# Side-chain substitutions in a minibinder against an MmcB-related protein

The site on this Rhodobacterales DNA repair protein, an MmcB-related protein, poses a mixed chemical problem. Hydrophobic side chains on its strands lie between acidic residues and a polar loop, so a binder must cover a greasy patch while accommodating charge and hydrogen bonding around it. The starting design is a helical protein of 76 residues. All structures and binding effects here are computed, not measured, and may be mistaken.

Target: MNTPGQRLARGTCRHLHTHGFVCLEEVIPTPGLRVDVMALGPKGKIWVVECKSSRADFMADGKWQNYLPWCDRFFWAVDTQFPTDLLPPDTGLIFADDYDAEIIRMGPDQKLPPPRRKSITHIFARAAALRLQALRDPNHLSLRI

Starting binder: MIEELIEKFLEEHPELKDYSPFVIAVLKLLVKSAKRTGDKEEALREALKFLKSEKVKNPDKALKFFEKAIEIAAKQ

Substituted residues always belong to the binder. Each variant is compared with its parent, the best design up to that point.

## E46→Q and E54→N

Both glutamates lie on helix 4 without steady target contact. Swapping in these amides is predicted to leave a much weaker binder. The variant has no reliable placement on the target, which the contacts do not explain.

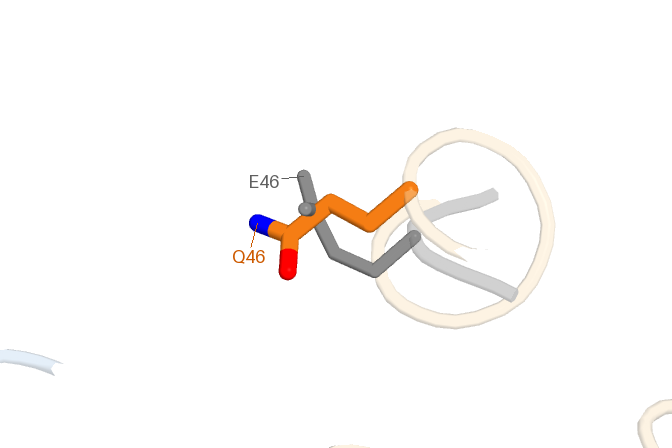
Close-up of E46→Q, with the old side chain gray and the new one orange; target residues, blue in these views, are too distant to appear. These views use one predicted model apiece and draw its polar contacts as dashes; the text goes by what most predictions agree on, which may be fewer bonds.

## V26→A and K28→R

On helix 3, V26 touches the target's T80 and F95, and K28 lies against its E102. Carrying both substitutions, the binder is greatly improved in predicted binding and becomes the parent. A26 keeps F95, R28 keeps E102, and the binder's F50 now reaches F95. The smaller alanine may make room for that ring, although arginine could also contribute.

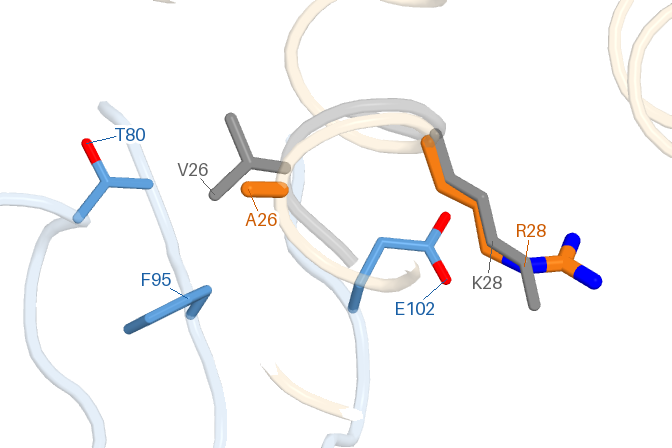
V26→A and K28→R with target T80, F95 and E102.

## S33→H and E46→D

S33 on helix 3 grazes the target's D97, and E46 grazes its Q81. The pair weakens predicted binding and is dropped. H33 and D46 keep the same marginal contacts, leaving the cause unclear.

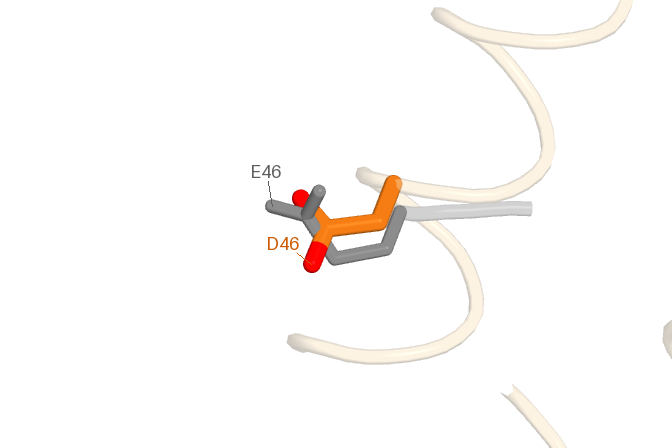
E46→D, with no target residue near enough to draw.

## A25→I and K49→N

A25 on helix 3 rests against the target's I104, and K49 on helix 4 against its Q81. Swapping in isoleucine and asparagine is expected to weaken binding greatly. No dependable complex emerges. Isoleucine may crowd I104, or asparagine may be too short for Q81.

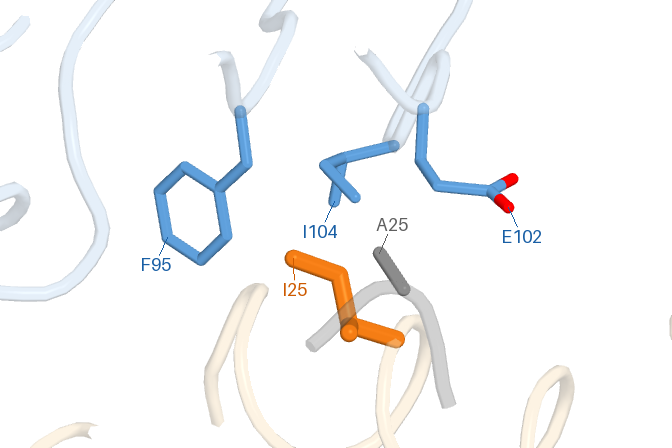
A25→I with target F95, E102 and I104.

## F50→V

F50 on helix 4 covers the target's T80 and F95. With valine, the binder is severely impaired in modelled binding. V50 keeps T80 but loses F95, and the binder's E3 comes near the like-charged target D100. Valine probably lacks the reach to bury F95.

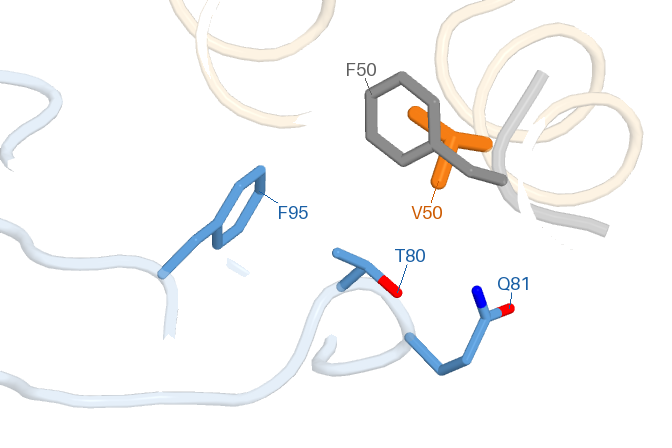
F50→V with target T80, Q81 and F95.

## K49→E

K49 lies along the target's Q81. Glutamate here weakens predicted binding. E49 only brushes Q81, suggesting that lysine's longer chain supplies useful packing. Negative charge may also suit this acidic site poorly.

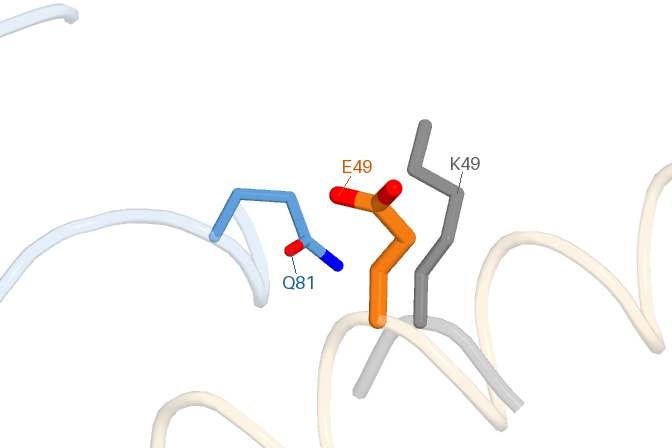
K49→E with target Q81.

## R36→Y and S53→E

R36 on helix 3 forms a salt bridge with the target's D97 and touches its Y99, while S53 on helix 4 skims its T80 and Q81. Swapping in this pair gives a much weaker binder in the prediction.

Y36 keeps Y99 and hydrogen-bonds to D100, while E53 just reaches Q81. Elsewhere, binder S33 bonds to target D97 and binder T37 meets target Y99, but binder F22 loses target L93. These gains may not offset the lost salt bridge and added negative charge.

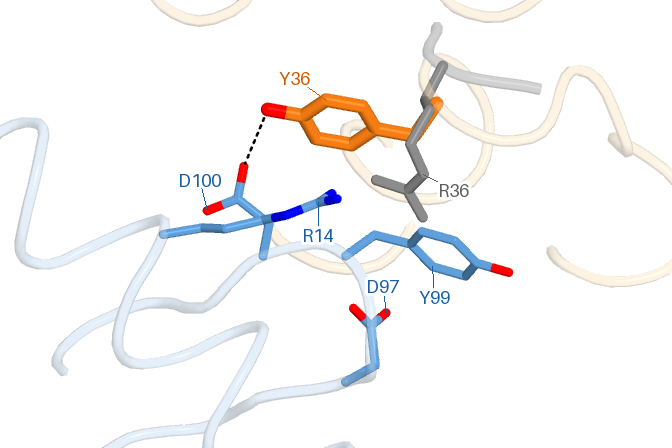
R36→Y with target R14, D97, Y99 and D100.

## L29→V

L29 on helix 3 nestles among the target's F95, A96, D97, D100 and A101. Carrying valine, the binder is greatly impaired in predicted binding. Its position becomes uncertain. The shorter, β-branched side chain probably underfills this hollow and also suits a helix less well.

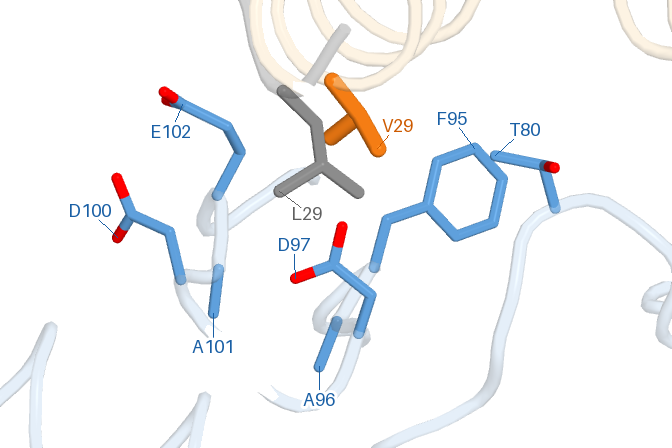
L29→V with target F95, A96, D97, D100 and A101.

## F22→T and L63→Y

F22 on helix 3 contacts the target's T84, L93, F95 and I104, whereas L63 on helix 5 has no lasting target contact. Together the substitutions strengthen predicted binding, and this variant becomes the parent. T22 keeps only F95 and I104, and Y63 stays off the interface. The contacts offer no clear reason, and neither substitution can be credited alone.

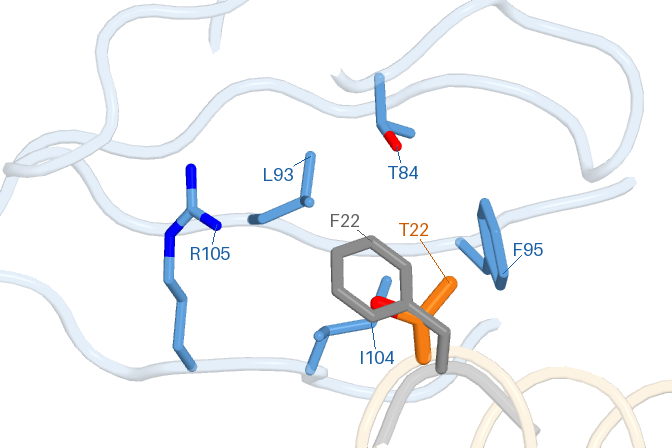
F22→T with target T84, L93, F95 and I104.

## A26→E and F50→Y

A26 and F50 both touch the target's F95, and F50 also meets its T80. Swapping in glutamate and tyrosine is predicted to leave a far weaker binder. No convincing binding mode remains. Either a carboxylate or a hydroxyl could be costly to bury beside F95.

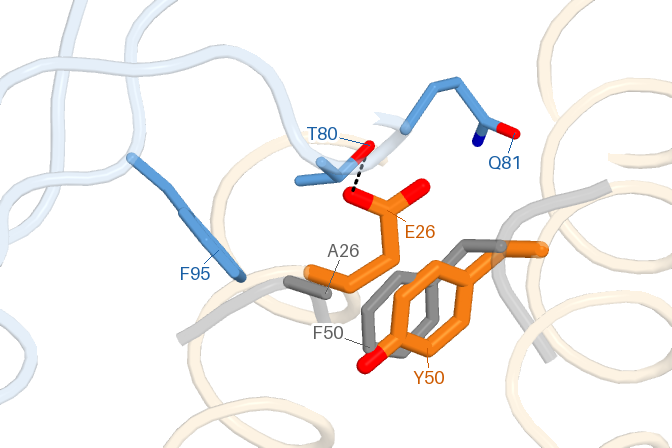
A26→E and F50→Y with target T80, Q81 and F95.

## T22→Q

T22 sits against the target's F95 and I104. With glutamine, the binder is essentially unchanged in predicted binding, and the parent stays. Q22 keeps both partners, suggesting room for a longer polar side chain.

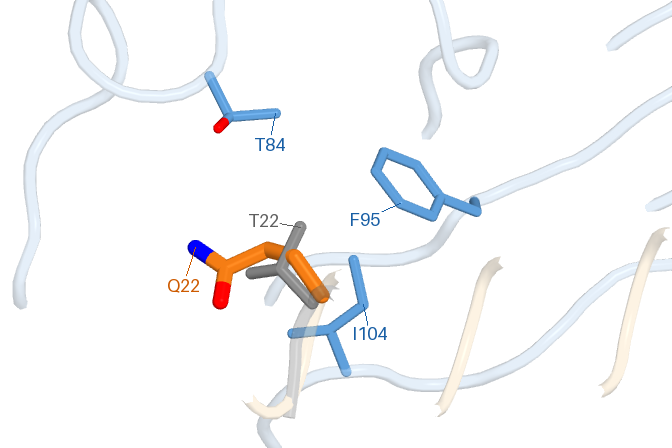
T22→Q with target T84, F95 and I104.

## K32→E and E54→Q

K32 on helix 3 forms salt bridges with the target's D100 and E102 and hydrogen-bonds to its A101 backbone. E54 lightly touches the target's T84. The pair sharply weakens predicted binding. The binder has no well-defined position, plausibly because E32 faces carboxylates that repel it, though Q54 may contribute.

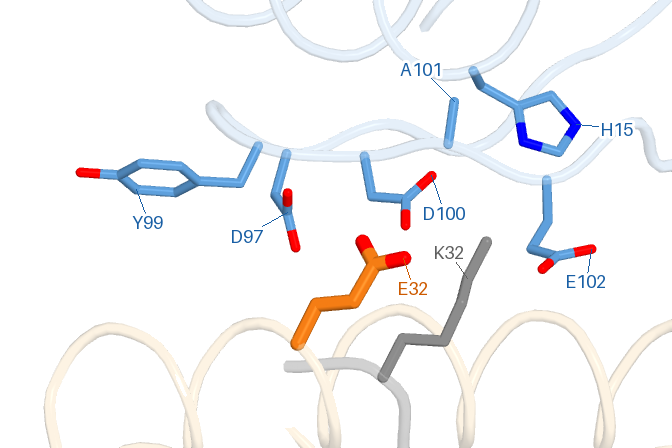
K32→E overlaid on the parent's pose, with target D97, D100, A101 and E102.

## K32→I and F50→M

K32 engages the target's D100, A101 and E102, while F50 covers its T80 and F95. Swapping in isoleucine and methionine is expected to leave a much weaker binder. The complex is again uncertain. Isoleucine cannot form lysine's polar bonds, and flexible methionine may replace a flat ring poorly.

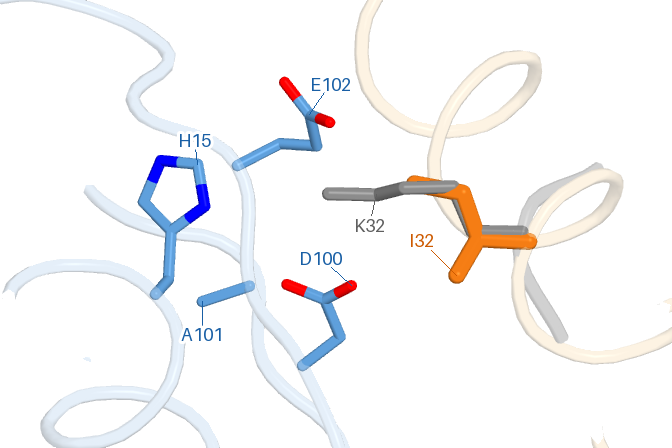
K32→I overlaid on the parent's pose, with target H15, D100, A101 and E102.

## A25→R and L29→K

A25 meets the target's I104, and L29 fills the hollow beside its F95. Carrying these basic residues, the binder is severely impaired in computed binding. It lacks a reliable placement. Despite the nearby acids, long charged chains probably fit badly at these close-packed positions.

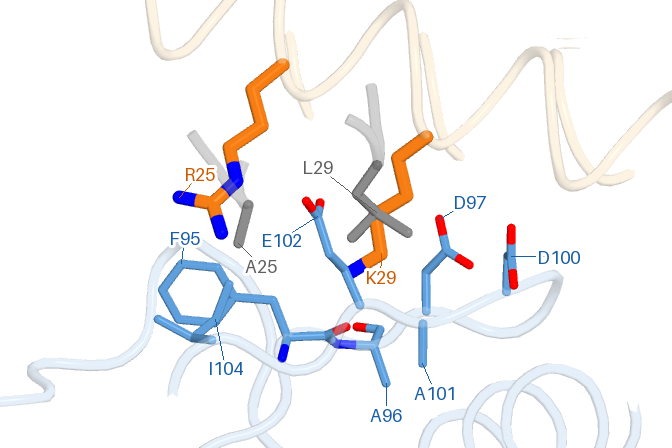
A25→R and L29→K with target F95, D97, D100, E102 and I104.

## Y19→F and T22→L

Y19 lies in a loop without steady target contact, and T22 touches the target's F95 and I104. The pair leaves predicted binding about the same and is not kept. F19 remains off the interface. L22 adds the target's T84, to which binder E54 now hydrogen-bonds, with no evident net benefit.

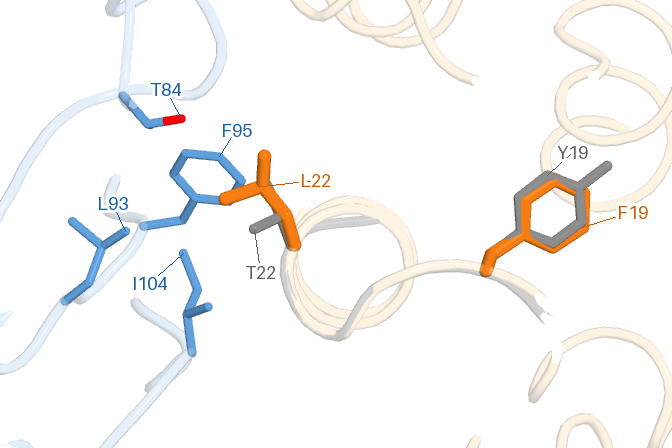
Y19→F and T22→L with target T84, L93, F95 and I104.

## A25→L

A25 presents its methyl group to the target's I104. Swapping in leucine is predicted to weaken binding greatly. No trustworthy complex forms in the model. This lone substitution suggests a size limit, consistent with the earlier variants containing isoleucine or arginine here.

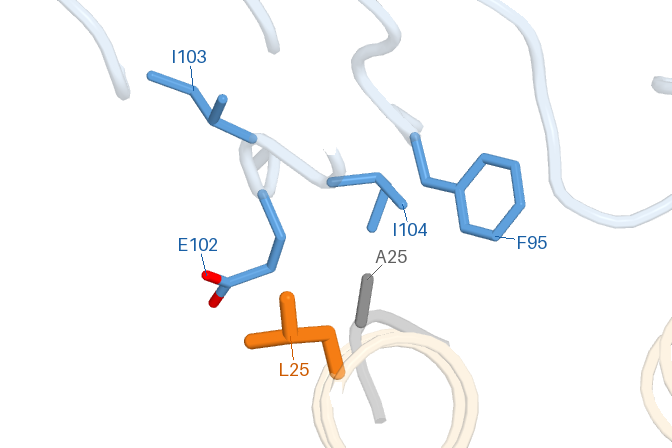
A25→L with target F95, E102, I103 and I104.

## S53→I

S53 makes only glancing contact with the target's T80 and Q81. Carrying isoleucine, the binder is improved in predicted binding and becomes the parent. I53 lies against the target's Q81 and P83. The binder's E46 backbone now hydrogen-bonds to Q81, and its E54 to the side chain and backbone of T84. The added nonpolar bulk probably seats helix 4 against this loop.

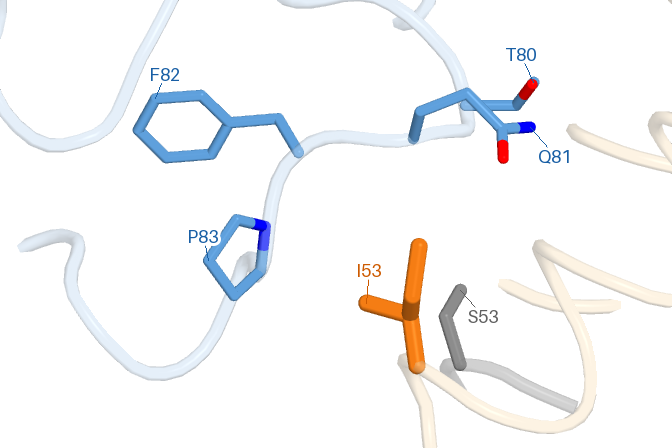
S53→I with target T80, Q81, F82 and P83.

## T22→Q and E54→N

T22 contacts the target's F95 and I104, and E54 hydrogen-bonds to its T84. The pair leaves modelled binding essentially unchanged, so the parent stays. Q22 keeps its contacts and adds a hydrogen bond to T84, while N54 bonds to T84 and the target's F82 backbone. These exposed bonds may merely replace bonds to water.

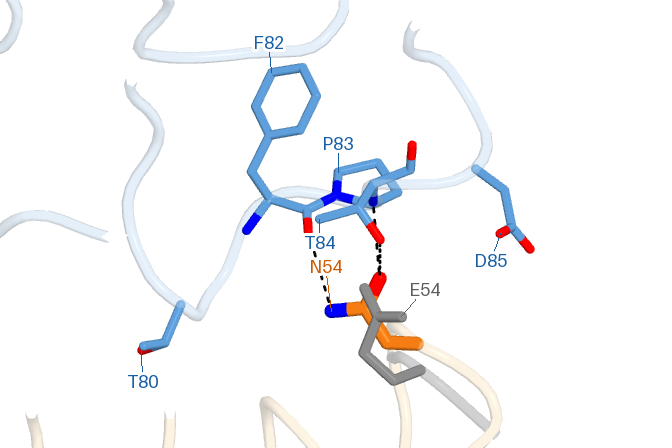
E54→N with target F82, P83 and T84.

## K49→R and E54→N

K49 rests on the target's Q81, and E54 bonds to its T84. Swapping in arginine and asparagine is predicted to leave an equally good binder, and neither is kept. R49 hydrogen-bonds to Q81, and N54 again engages F82 and T84. Tolerance of N54 points toward E46→Q as the liability in the first variant, although that parent differed.

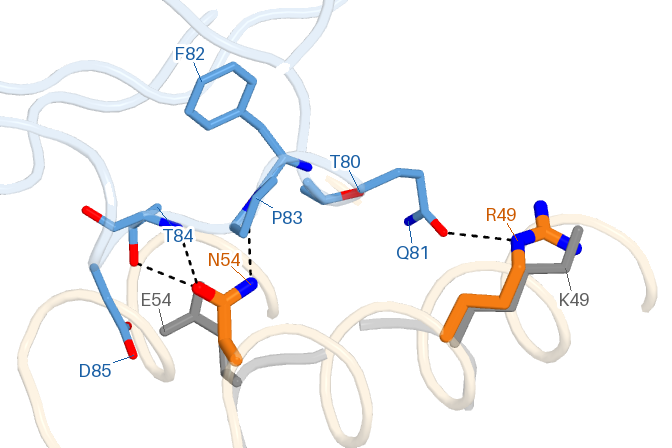
K49→R and E54→N with target Q81, F82 and T84.

## The final design and what the target wants

The best design carries F22→T, V26→A, K28→R, S53→I and L63→Y. Its modelled interface is confident, and its predicted binding is far better than that of the starting design.

Final binder: MIEELIEKFLEEHPELKDYSPTVIAALRLLVKSAKRTGDKEEALREALKFLKIEKVKNPDKAYKFFEKAIEIAAKQ

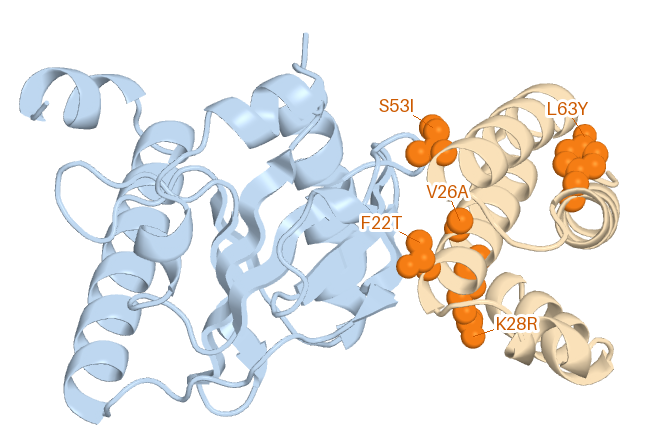
The final complex, with the target pale blue, the binder pale orange and side chains that differ from the start as orange spheres.

The predictions favor a closely fitted nonpolar core around the target's F95 and I104: alanine at binder positions 25 and 26, leucine at 29 and phenylalanine at 50. They disfavor enlarging 25 or shortening 29 or 50, and every variant placing charge in this core fares badly. Position 22 is more permissive, accepting threonine, glutamine or leucine.

At the acidic edge, the favored designs keep R28 beside the target's E102, K32 between its D100 and E102, and R36 at its D97, although none of these positions is varied alone. Along the target's Q81 to T84 stretch, the predictions favor isoleucine at binder position 53, lysine or arginine at 49, and a hydrogen-bonding glutamate or asparagine at 54. Glutamate at 49 is best avoided, and extra hydrogen bonds at the rim do not by themselves promise stronger predicted binding.